A binder for this site on an ABM domain-containing protein from Alphaproteobacteria faces a mixed chemical problem. Helices, strands and loops bring greasy side chains close to charged ones, and any charge that a partner covers pays a price for losing its water.

The target sequence: MSEHVHLIARLVPRVGQELALAQAMTSITPAVRGEPGCLAYTAHESRERPGTIVMYEVWESQAALDIHADGPNFRALAARFDELLGEPLAIELLHKIA

The starting binder, a 125-residue nanobody: EVQLVESGGRLVRTGGSLRLSCAASGYTGDNGTMGWFRQAPGKEREVVAAIDGLFGITWYADSVKGRFTISRDNAKNTVYLQMNSLKPEDTAVYYCARADPNYFRIGRPNNKVYWGQGTQVTVSS

Here is the predicted structure of the unmutated complex.
């Protein structure tokens, strides 16, 4: 069906880092949206777990996602995960059905 | 279905080192997070370390940071936990875990975790 890569990423903040995590994701979003092959990059705050950020992302190909994963925007964000996250980063790949 | 097999748990002295392995089989078409949890007697199971399959980002509980290292070998679908500078409080059953790759039902997410049978680590004083 679609050759695009769809995923959800869950980022659960360390206690006391809720606002910092939200700001980090808000700050990085325009830059990531400008990366080659980024088709969607949208940050959401979970209504059931306040402070938890859920990313919905669509990438043109696995190659585009791999480039993002090694790129400066993601590396800068990931360098802060030890400070910002209270649980492991969780990724779920999705299959588009509609 | 995903099947997880842990190995490497044994008795070691305080200050010693140990390497745990977890081989995964079955459905591997996603790059979900894998990790190590532990459960000491009378305590709840807690996450120790995790590594996501897509970005390779590692995460560690504060109690093990600097002493434990998680890594993965994608070719073998195997995740390792290198445990250094072991302390008696590290004594626990260690479980390998992975999120169910088909865990979301449309309309309501249900997170299921596949668990291995566990491997006992005992750290003597």
């Amino acid at each position: 069906m679609s050759e695009h890569v769809h995923l959800i990423a869950r980022l659960v903040p360390r206690v006391g880092q809720e606002l910092a995590l939200a700001q980090a994701m808000t700050s990085i979003t325009p830059a990531v949206r400008g990366e080659p092959g980024c088709l969607a990059y949208t940050a959401h705050e979970s209504r059931e777990r306040p402070g938890t950020i859920v990313m919905y992302e669509v990438w043109e190909s696995q190659a585009a996602l791999d480039i993002h994963a090694d790129g400066p925007n993601f590396r800068a964000l990931a360098a802060r995960f030890d400070e910002l996250l209270g649980e492991p980063l969780a990724i779920e790949l999705l299959h588009k059905i509609a | 279905e995903v099947q997880l097999v842990e190995s490497g748990g044994r008795l070691v002295r305080t200050g010693g080192s140990l390497r745990l392995s977890c081989a995964a089989s079955g459905y591997t078409g996603d790059n979900g997070t894998m990790g190590w949890f532990r459960q000491a007697p009378g305590k709840e199971r807690e996450v120790v370390a995790a590594i996501d399959g897509l970005f390779g980002i590692t995460w560690y509980a504060d109690s093990v940071k600097g002493r434990f290292t998680i890594s993965r070998d994608n070719a073998k679908n195997t995740v390792y936990l290198q445990m250094n500078s072991l302390k008696p409080e590290d004594t626990a059953v260690y479980y390998c875990a992975r999120a169910d790759p088909n865990y979301f039902r449309i309309g309501r997410p249900n997170n299921k975790v596949y668990w291995g049978q566990g491997t006992q680590v005992t750290v003597s004083s």

All structures and outcomes here are computed, and no experiment backs them. Numbering runs sequentially along each chain and follows no antibody scheme. Substitutions are always in the binder, whose binding loops are CDR1, CDR2 and CDR3. Each step is compared with the current lead, the best design so far.

## Step 1

True or false: L54R/V113D, in CDR2 and CDR3, is predicted to weaken binding?

Prediction: True, binding weakens. Neither this variant nor the starting design can be placed reliably on the target, so contacts cannot explain why.

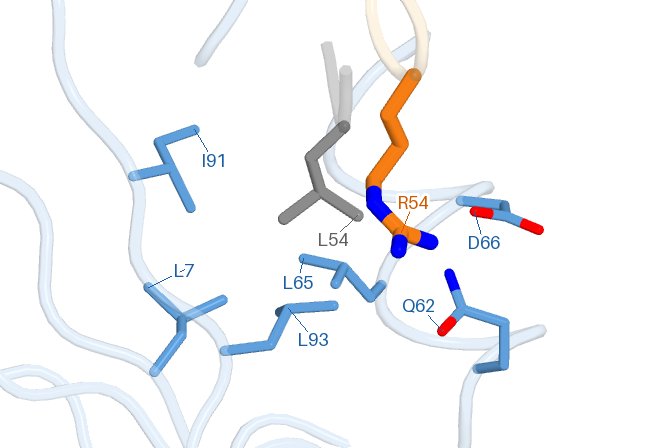
L54R near target L65, I91 and L93, with the old side chain gray, the new one orange and target residues blue. The close-ups each come from a single predicted structure, whose polar contacts are dashed; some don't hold up in repeat predictions, and the text doesn't count them.

## Step 2

Suppose G32M/T33M/W59Y/F104Y is swapped in, altering all three loops. Is that an upgrade for binding?

Prediction: No, a downgrade. There is still no dependable binding geometry to interpret, and the starting design remains the current lead.

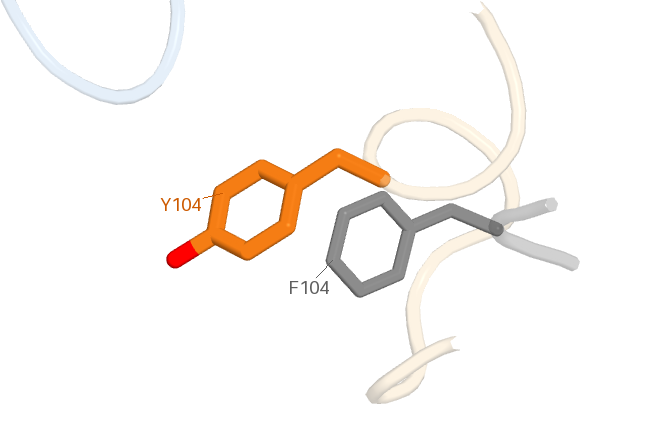
F104Y, with the old binder laid onto the new pose and no target residue close enough to draw.

## Step 3

How would G32Y/I57V change the interaction with the target?

Prediction: It would strengthen it, and both substitutions carry forward. A defined pose emerges, with CDR2's V57 nestled against target F74, F81 and L89, a hydrophobic cluster that suits a nonpolar side chain. Y32, in CDR1, makes no consistent contact. Valine is tempting to credit, but tyrosine could act through loop shape, and neither is tested alone.

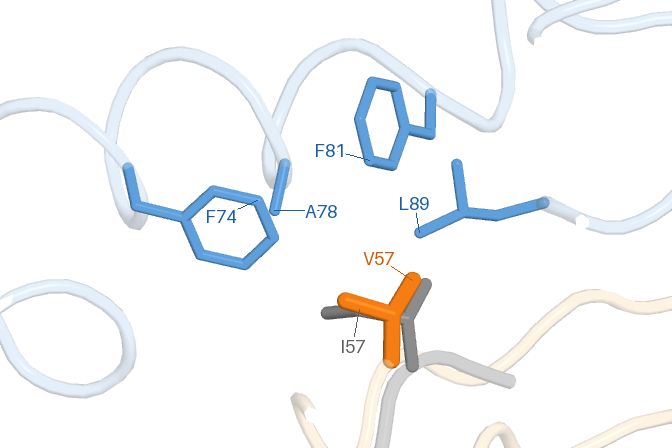
I57V beside target F74, A78, F81 and L89.

## Step 4

If N31H/F55Y/W59M/N102F were built, would it beat the current lead at binding?

Prediction: Probably not; it would fall short, and its placement becomes uncertain. In the lead's CDR2, F55 lies against target L65, A69, F74 and I91, while W59 covers target G86, E87 and P88 and hydrogen-bonds to the backbone of target L85. CDR1's N31 meets target L93, and CDR3's N102 grazes target E92. Adding a hydroxyl in greasy surroundings or removing tryptophan's broad ring could each plausibly hurt.

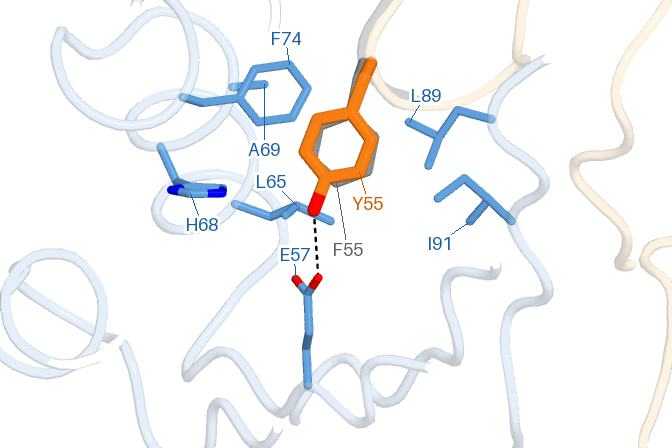
F55Y among target L65, A69, F74 and I91.

## Step 5

In short, what is the expected effect of L54R alone on binding?

Prediction: It is expected to diminish binding. CDR2's L54 rests against target L65, I91 and L93, whereas the arginine variant finds no reliable pose. This hydrophobic patch probably offers little to compensate for stripping water from a charge.

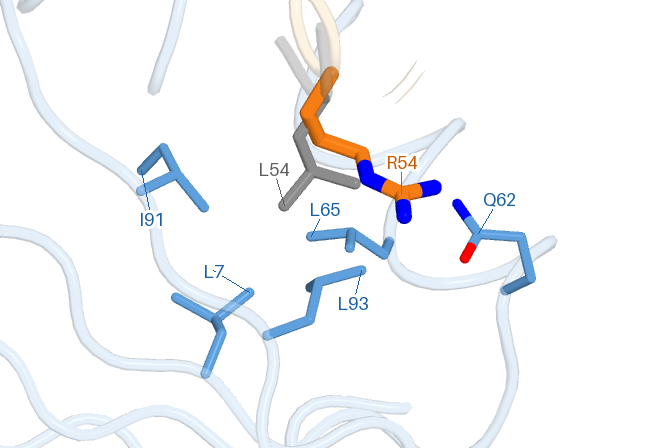
L54R near target Q62, L65, I91 and L93.

## Step 6

For P101R/R105G, both in CDR3, in which direction does binding move, if any?

Prediction: No clear change, so the current lead stays. Binder P101 brushes target E92, and R101 only skims target I91 and E92. Glycine gives up binder R105's salt bridge to target E87, but also removes a positive charge near target R49. The lost attraction and relieved repulsion may cancel.

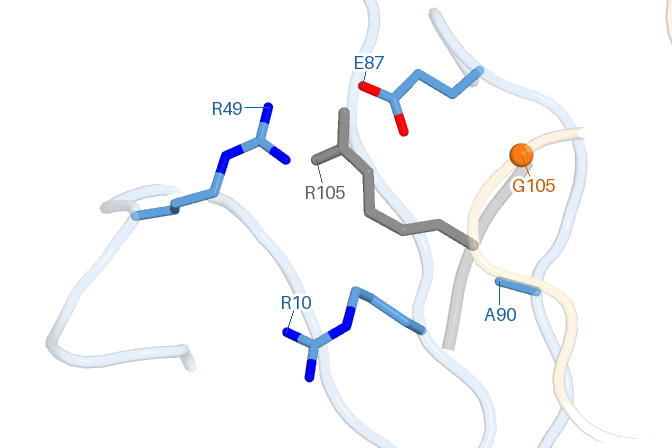
R105G with target R10, R49, E87 and A90.

## Step 7

True or false: L54Y/P101S/N102S/Y103G is predicted to make a weaker binder?

Prediction: False, it becomes far stronger, and all four substitutions carry forward. In CDR2, Y54 keeps leucine's contacts with target I91 and L93, though not L65. In CDR3, S101 sits more firmly against target E92 than proline does. Binder position 102 shifts its light contact from target E92 to A90, which G103 also brushes, where Y103 has no stable partner.

Elsewhere, binder F104 leaves target E92, while binder I106 settles against target E87 and gains a backbone hydrogen bond to it. Smaller, more flexible residues may let CDR3 reseat itself, although no single substitution can claim the gain.

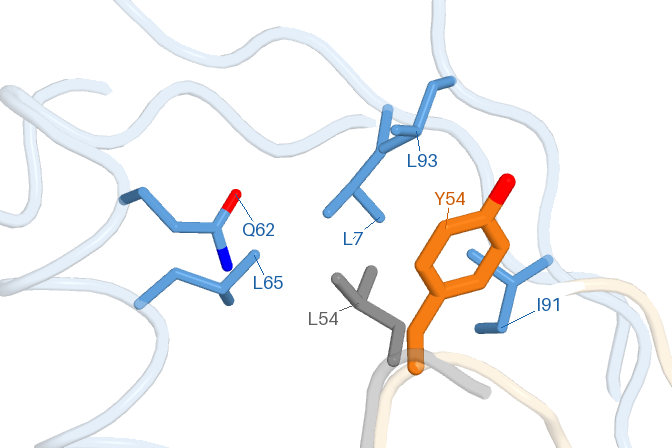
L54Y beside target L65, I91 and L93.

## Step 8

Suppose F104S goes into CDR3. Would binding get an upgrade?

Prediction: No, a downgrade. Binder F104 only grazes target E87 and P88, and serine only grazes target A90. However, binder I106 loses its hydrogen bond and packing with target E87, and binder R108 loses its salt bridge there, while W59 regains a hydrogen bond to the target's L85 backbone. The phenylalanine may support the loop shape that positions its neighbors.

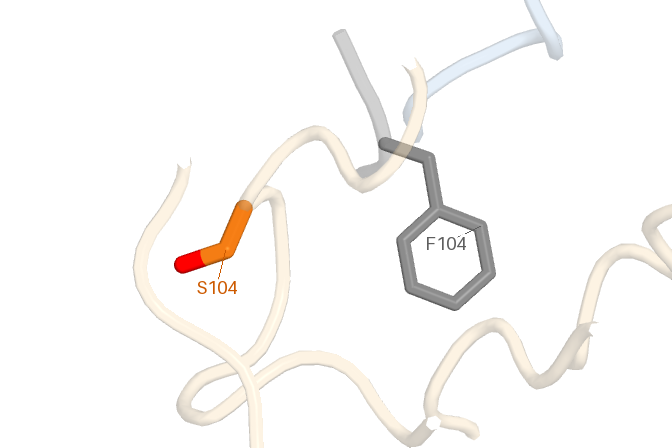
F104S, with the old binder overlaid on the new pose and no target residue within drawing range.

## Step 9

How would Y54F/W59L/S102G/F104W, in CDR2 and CDR3, alter the interaction?

Prediction: It would weaken it greatly, leaving no trustworthy pose. In the current lead, Y54 contacts target I91 and L93, W59 spans target G86 to P88, and binder S102 and F104 touch only lightly. Leucine may be a poor stand-in for tryptophan's flat surface, but any of the four could contribute.

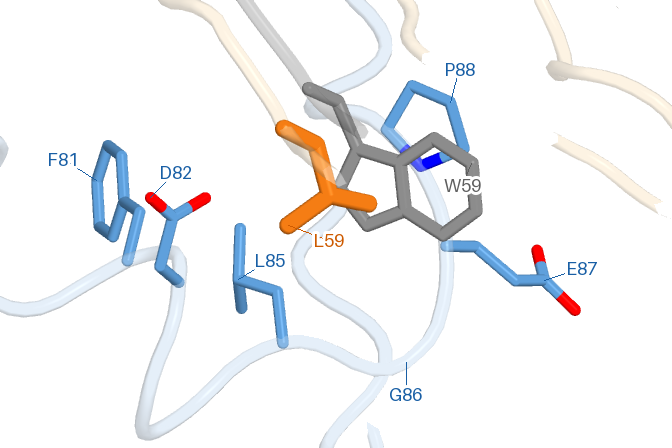
W59L near target L85, G86, E87 and P88.

## Step 10

Assuming the CDR2 variant Y54N were made, would it outbind the current lead?

Prediction: Probably not; they would be about even, and tyrosine stays. Asparagine keeps the contact with target I91 and gives up target L93. A small, neutral polar residue apparently suffices, suggesting that the aromatic ring is not what sustains the gain in step 7.

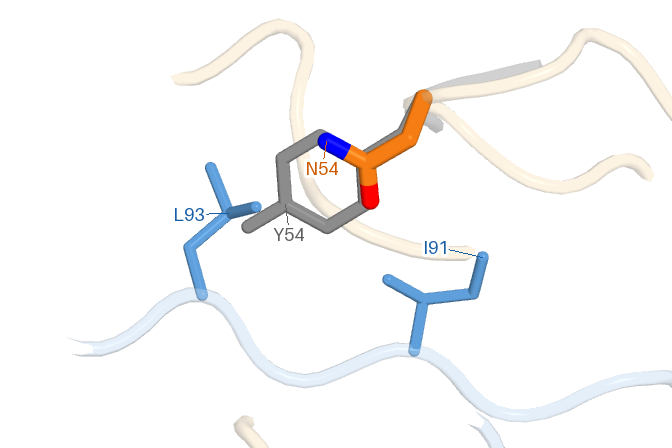
Y54N beside target I91 and L93.

## Step 11

Briefly, what effect should Y54R/R105G/I106L/R108H have on binding?

Prediction: It is expected to diminish binding sharply, and no dependable pose remains. CDR2 acquires a charge where Y54 meets target I91 and L93. The CDR3 residues replaced all engage target E87: R105 faintly, I106 through packing and a backbone hydrogen bond, and R108 through a salt bridge that mostly neutral histidine is unlikely to preserve. Disturbing both regions may explain the large loss.

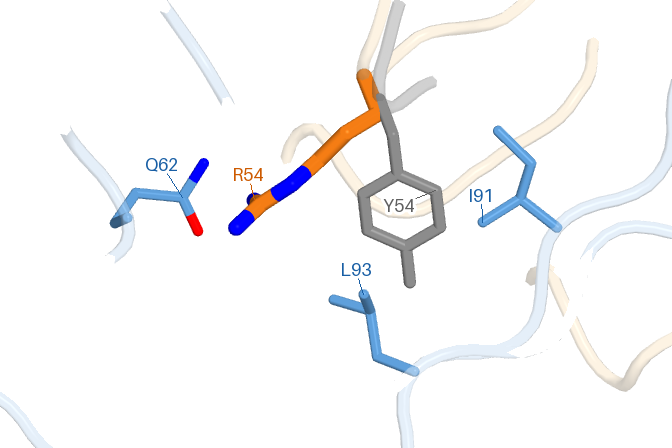
Y54R near target Q62, I91 and L93.

## Step 12

Which way, if either, does binding shift with D52L/Y54R/S101R/R108P?

Prediction: Downward: binding deteriorates, and the pose changes. In CDR2, position 52 trades a glancing contact with target I91 for one with L89, and R54 pairs with target D70 in place of tyrosine's packing on target I91 and L93. In CDR3, R101 and P108 lack stable partners, forfeiting contacts with target E92, R49 and E87. The new salt bridge seemingly cannot repay these losses.

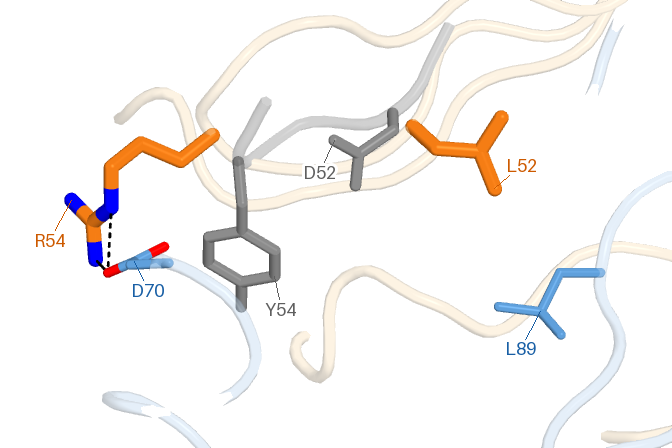
Y54R and D52L with target D70 and L89, the old binder laid onto the new pose.

## Step 13

True or false: T58P, in CDR2, lowers predicted binding strength?

Prediction: False, binding grows stronger, and proline joins the current lead. Neither residue makes a lasting target contact, so contacts do not explain the gain. Proline restricts the backbone and might steady the binder's flanking V57 and W59.

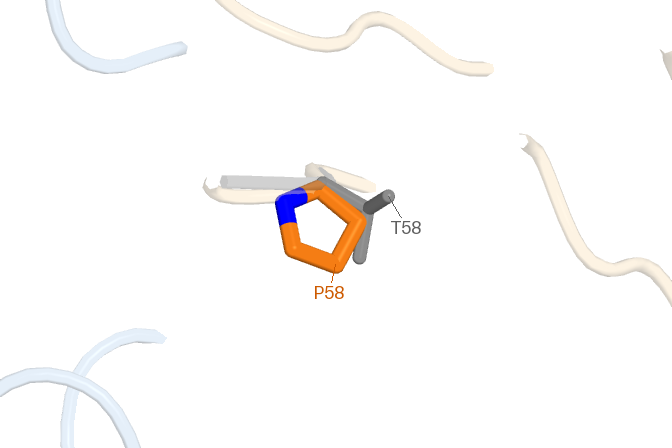
T58P, with no target residue near enough to draw.

## Step 14

Suppose CDR3 receives I106W. Does that upgrade binding?

Prediction: No, it is a severe downgrade. Binder I106 fits against target E87 and P88, with a backbone hydrogen bond to E87, whereas tryptophan holds no consistent contact. Binder R108 also stops resting on target R49. New contacts from binder V57 to target A78 and binder W59 to the target's L85 backbone do not compensate. The bulky ring probably cannot fit where isoleucine does.

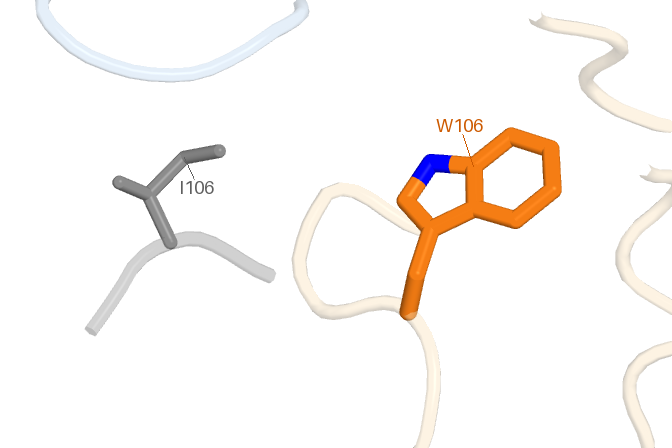
I106W, with the old binder superimposed on the new pose and no target residue close enough to show.

## Step 15

How would R108W, also in CDR3, affect the interaction?

Prediction: It would weaken it greatly. Binder R108 forms a salt bridge with target E87 and lies against target R49 despite their like charges. Tryptophan rests on target R10 instead. Binder I106 also loses its hold on target E87, and V57 leaves target L89, although W59 gains a hydrogen bond to the target's L85 backbone. Arginine's charge and reach likely help anchor the loop.

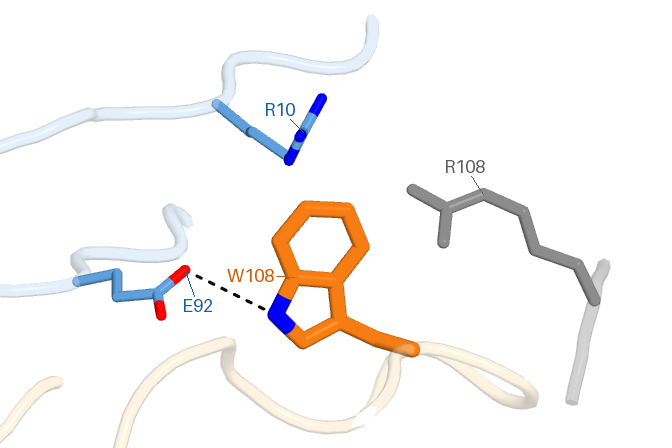
R108W beside target R10 and E92.

## Step 16

If T33S/Y54F/F55D/S101M were built, would it bind better than the current lead?

Prediction: Probably not; it would fall far short, with no reliable placement. In the lead, CDR1's T33 brushes target L89, CDR3's S101 meets target E92, and CDR2's Y54 and F55 cover the hydrophobic surface around target I91. Putting aspartate's charge there is a likely culprit, though it is not tested alone.

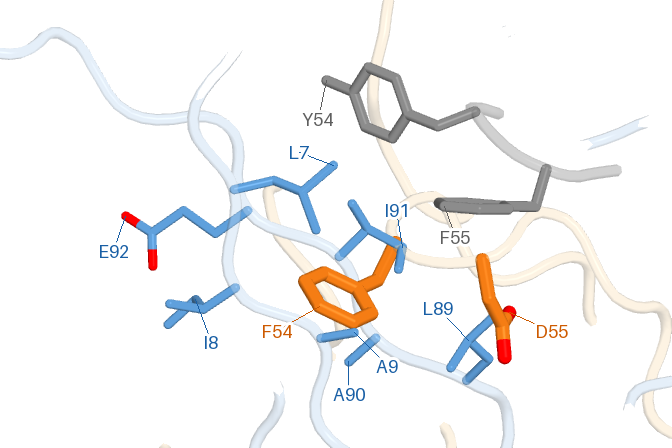
F55D and Y54F near target L89, A90, I91 and E92, with the variant laid onto the earlier design's pose.

## The resulting design

The best design overall comes from step 13 and carries G32Y/L54Y/I57V/T58P/P101S/N102S/Y103G. Its predicted binding is far better than the starting design's, though confidence in the modelled interface is only moderate.

Its sequence: EVQLVESGGRLVRTGGSLRLSCAASGYTGDNYTMGWFRQAPGKEREVVAAIDGYFGVPWYADSVKGRFTISRDNAKNTVYLQMNSLKPEDTAVYYCARADSSGFRIGRPNNKVYWGQGTQVTVSS

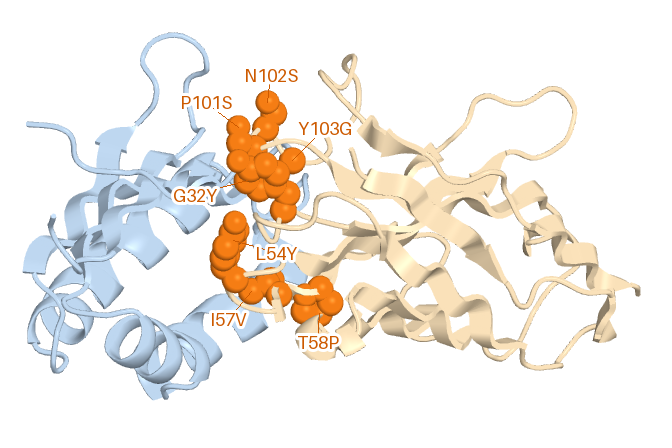
The whole final complex, with the target pale blue, the binder pale orange and side chains that differ from the start as orange spheres.

## What this target wants

The predictions favor a hydrophobic CDR2: an aromatic F55 against target L65, A69, F74 and I91, a compact V57 against target F74, F81 and L89, and a broad W59 across target G86 to P88. Proline at binder position 58 helps, apparently indirectly, while position 54 accepts either tyrosine or asparagine.

In CDR3, they favor gripping target E87 through the backbone of an aliphatic I106 and the positive charge of R108. Small residues at binder positions 101 to 103 accompany that grip, and F104 seems to support it. The binder's framework adds a salt bridge from D62 to target R14 and a hydrogen bond from K65 to the target's D82 backbone, neither tested by substitution.

Single substitutions argue against arginine at binder position 54, serine at 104 and tryptophan at 106 or 108. The predictions also discourage replacing binder F55 or W59, although that evidence comes only from combined substitutions.